A binding site that mixes greasy patches with acidic side chains and exposed backbone poses a chemical problem: a binder must cover the nonpolar surface without stranding polar groups that were content in water. Here the site belongs to a polyketide cyclase, possibly just one domain of it, and the binder is a nanobody. All the structures and binding effects that follow come from computation rather than experiment.

Target sequence: MMVQRAKTLSISIGCPPAQVCEFVNNPANLPQWAKGLCKSARPAGDHWLLDTPSGELFLRFVPPNPFGVLDHFVGAPGGEVYVPMRVIANGEGSELLFTLFQSPTLPDAAFAADEKLVAQDLLSLKALLEAAR

Starting nanobody: QVQLQESGGGLVQAGGSLRVSCAASGRISSRYTMAWFRQAPGKEREFLAAMDGDGITNYGDSVRGRFTISRDYAKNSVDLQLDGLRPEDTAVYYCAAWKNIGYSSLALLLAYWGQGTQVTVSS

Numbering runs sequentially along each chain, with no antibody scheme, and residues belong to the nanobody unless assigned to the target. At the outset, CDR3 makes most of the contacts, while framework residues F37 and F47 rest on target T105 and P107. Each candidate carries one mutation and is compared with the parent sequence, the best design so far.

I101V, in CDR3, is expected to make little difference. Isoleucine lies against target L37 and S54, and the smaller valine against target G36 and L37. One modest nonpolar contact seems to replace another, and the parent sequence stands.

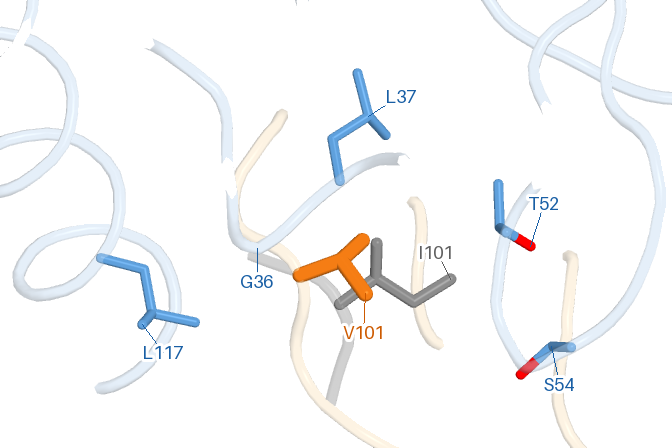
I101V near target G36, L37 and S54, with the old side chain in gray, the new one in orange and target residues in blue. In every panel, a dashed line is a polar contact in that particular model; the discussion ignores those that don't recur across predictions.

S104R, also in CDR3, is expected to help greatly. Serine only grazes the target, whereas arginine packs on target A110 and hydrogen-bonds through its backbone to target D114. G102 gives up its own bond to that aspartate, and Y103 trades target H72 and V83 for G36 and D114. The loop may simply sit better against the helix, perhaps aided by positive charge near an acidic surface. This candidate becomes the parent sequence.

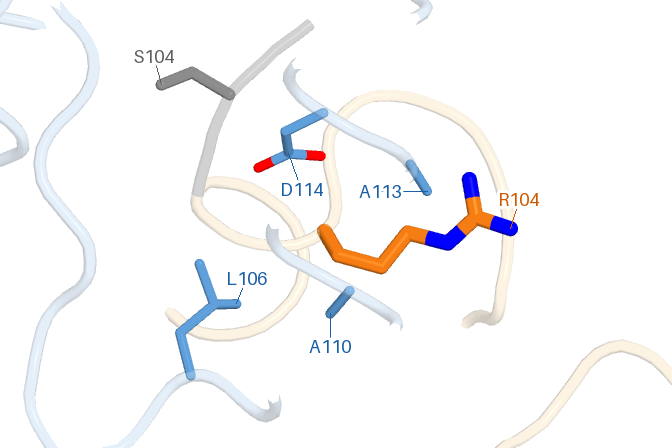
S104R beside target A110 and D114, with the old binder laid onto the new pose.

In CDR2, N58E is expected to help. Asparagine hardly reaches target A109, but glutamate lies along target P107, D108 and A109 and hydrogen-bonds to the backbone of the last two. These begin a helix, where free backbone NH groups welcome a carboxylate, which plausibly outweighs repulsion from target D108. The mutation is carried forward.

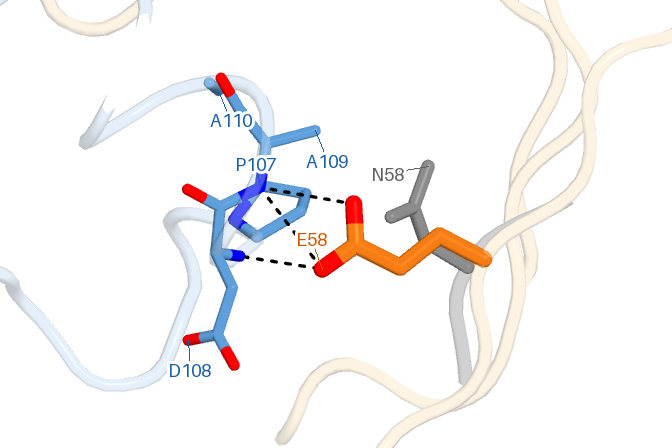
N58E beside target P107, D108 and A109.

Back in CDR3, K99L is expected to hurt badly. Both side chains merely brush target P53 and S54. Elsewhere, Y103 gains a backbone bond to target G36, while W98 loses its contact with target P107. These shifts do not clearly explain so large a penalty. Lysine stays.

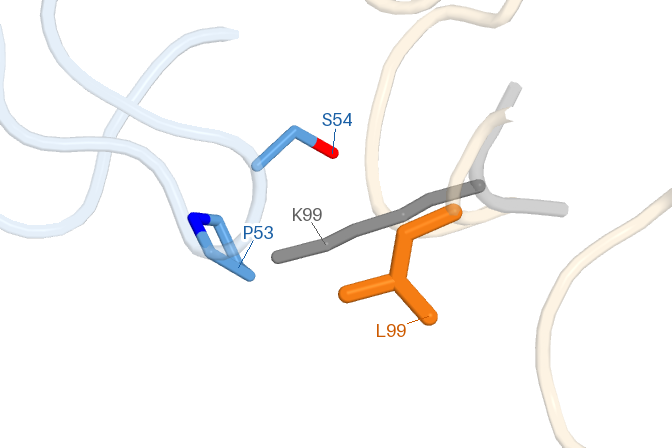
K99L near target P53 and S54.

With L110F, predicted binding is essentially unchanged. The ring keeps leucine's contacts with target S54, G55 and L57 and adds A76, but neighboring L109 loses target L57, E80 and V81. Gain and loss may cancel, and the mutation is set aside.

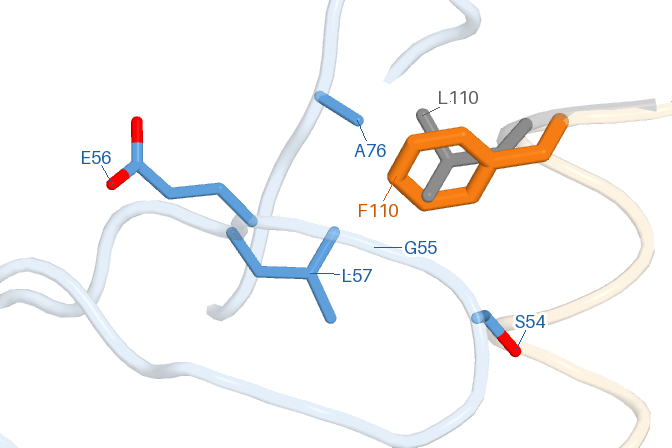
L110F beside target S54, G55, L57 and A76.

Shrinking the same residue, with L110S, is also expected to be neutral. Leucine's packing gives way to a hydrogen bond with the backbone of target S54, which A107 now bonds to as well. This CDR3 position apparently accepts either nonpolar or polar contact. The parent sequence keeps leucine.

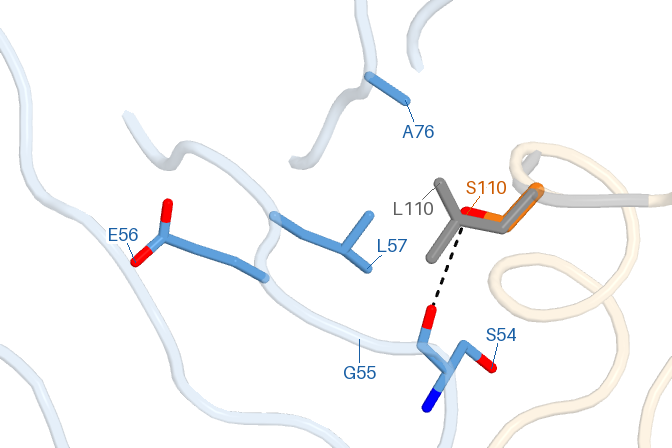
L110S beside target S54, G55 and L57.

L108D is expected to hurt severely. This CDR3 leucine rests on target L106, whereas aspartate scarcely meets target S103 and T105. The whole binder shifts, making some new contacts but pulling F37 off target T105 and Y103 off target G36 and D114. A short, charged side chain is probably a poor cover for this nonpolar patch, and the candidate is dropped.

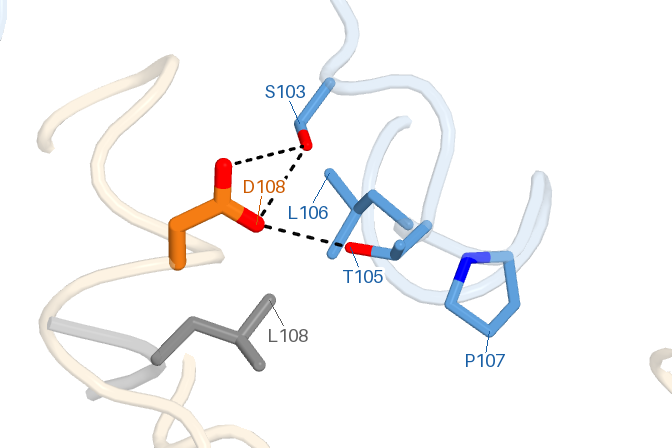
L108D near target S103, T105 and L106.

I101E is expected to help. In the current parent sequence, isoleucine packs on target P53, and glutamate does the same, while K99 gains a hydrogen bond to that proline's backbone. The acid might suit a partly exposed position or steady the loop, though the contacts leave the cause uncertain. E101 joins R104 and E58 in the parent sequence.

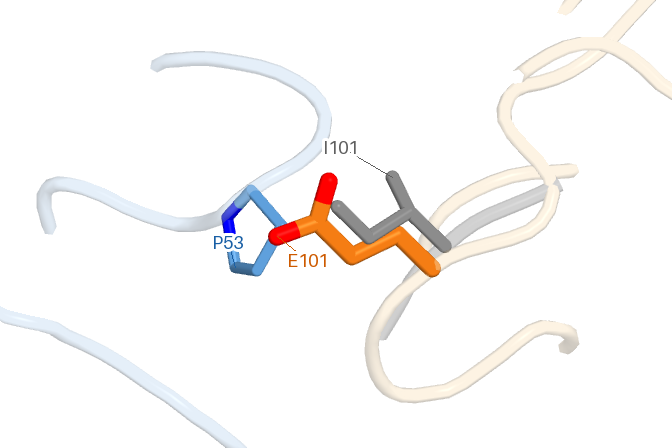
I101E beside target P53.

E58Y is expected to hurt. Tyrosine packs on target A109 but forfeits glutamate's contacts with target P107 and D108 and both bonds to the helix backbone. Ring packing seems a poor substitute for capping the helix, even with the charge repulsion gone, so glutamate remains.

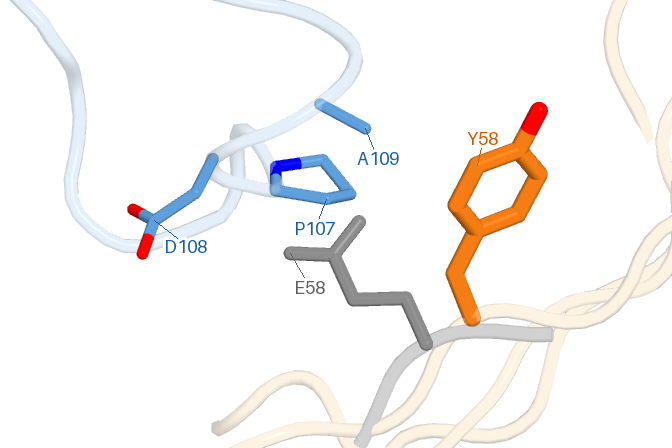
E58Y beside target P107, D108 and A109.

Little change is expected from L106V in CDR3. Leucine touches target L57, V74 and V81, and valine still reaches the first two, while Y103 gains a backbone bond to target G36. The hydrophobic patch appears to tolerate a smaller occupant, but nothing is gained and leucine is retained.

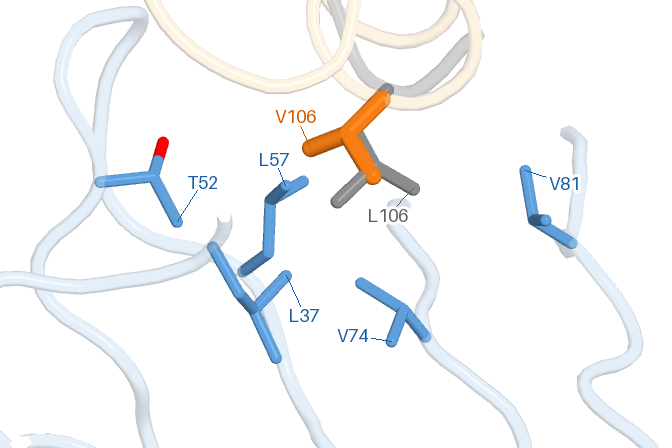
L106V among target L57, V74 and V81.

L108K is expected neither to help nor to hurt. Lysine preserves leucine's packing on target T105 and L106 and adds a hydrogen bond to that threonine. Unlike aspartate, it has a long hydrocarbon stem, which can presumably cover the patch while holding its charge away. The parent sequence is unchanged.

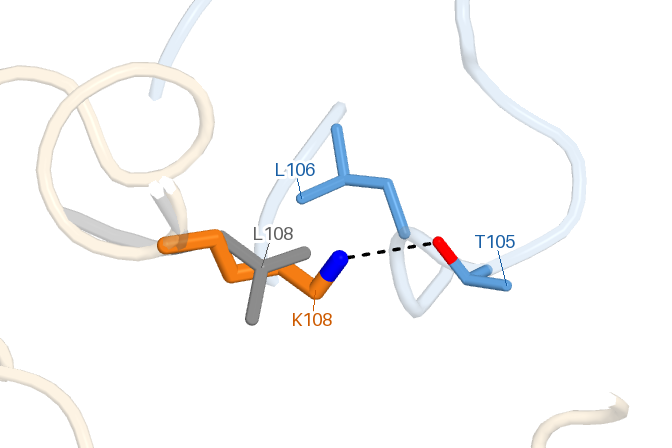
L108K beside target T105 and L106.

S105G is expected to hurt a great deal. This CDR3 serine packs on target L106 and bonds to target D114 through both side chain and backbone. Glycine keeps only the backbone bond. Losing the hydroxyl and the packing, and possibly loosening the loop, is the likely cost. Serine is kept.

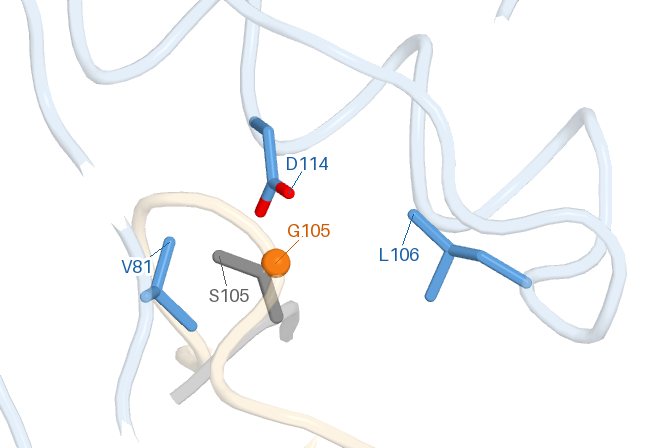
S105G near target L106 and D114.

G102T, too, is expected to hurt substantially. Glycine lies just within reach of target G36, P53, D114 and L117. Threonine packs on target P53, but K99 loses its bond there, and framework D61 comes near the like-charged target D108. CDR3 may need glycine's small size or unusual backbone freedom here, and the mutation is discarded.

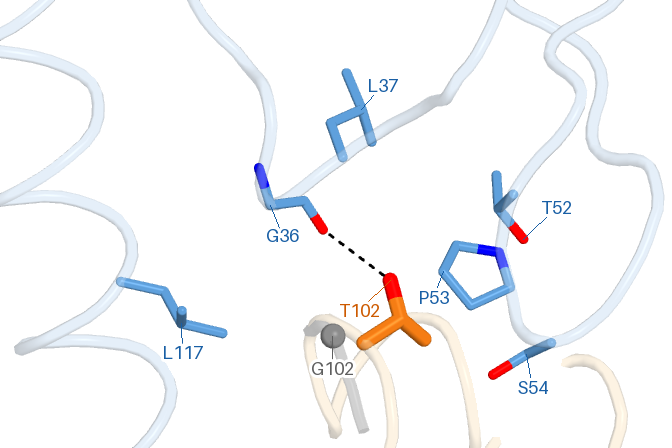
G102T among target G36, P53 and L117.

K99L, tried again with E101 present, is now expected to have little effect. Leucine replaces lysine's hydrogen bond to target P53 with packing on the same residue, so that bond seems dispensable. The earlier penalty came with isoleucine at 101, suggesting that a mutation's effect depends on its neighbors. Lysine is again retained.

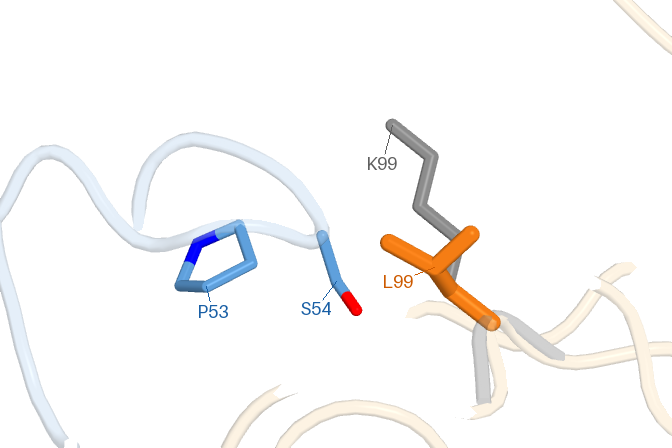
K99L beside target P53 and S54.

E58S is expected to hurt. Serine barely reaches target P107 and makes neither of glutamate's bonds to the backbone of target D108 and A109. Like asparagine, it is polar but probably too short and lacks the negative charge. E58 stays.

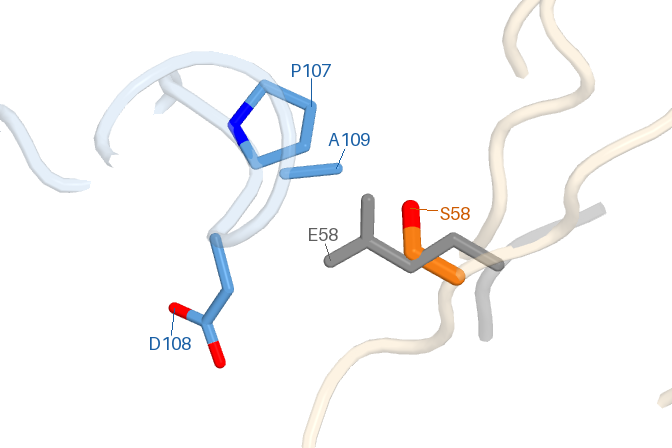
E58S near target P107, D108 and A109.

The best design therefore combines N58E, I101E and S104R. It is expected to bind far better than the starting nanobody, and its interface is modelled with confidence.

Final nanobody: QVQLQESGGGLVQAGGSLRVSCAASGRISSRYTMAWFRQAPGKEREFLAAMDGDGITEYGDSVRGRFTISRDYAKNSVDLQLDGLRPEDTAVYYCAAWKNEGYRSLALLLAYWGQGTQVTVSS

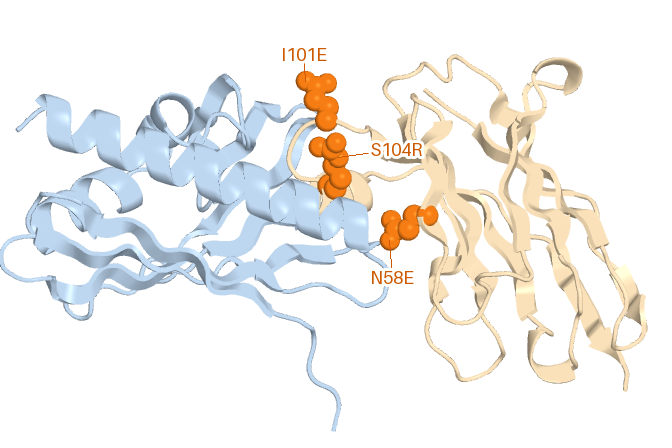
The final complex, with the target in pale blue, the binder in pale orange and side chains that differ from the start as orange spheres.

Against this target, the predictions favor a binder that grips the helix beginning at target D108. Glutamate at 58 caps its start, arginine at 104 lies on target A110, and serine at 105 bonds to target D114. Y103 packs and bonds farther along, reaching target D121, though it was never varied. Glycine is favored at 102, and glutamate at 101 beside target P53.

Around that core, the predictions favor nonpolar cover: leucine or valine at 106 for target L57 and V74, and leucine or lysine at 108 for target T105 and L106. F37, F47, W98 and L109 add packing that no mutation tested directly, while position 110 is permissive. The choices to avoid are aspartate at 108, threonine at 102, glycine at 105, tyrosine or serine at 58, and leucine at 99 while 101 is still isoleucine.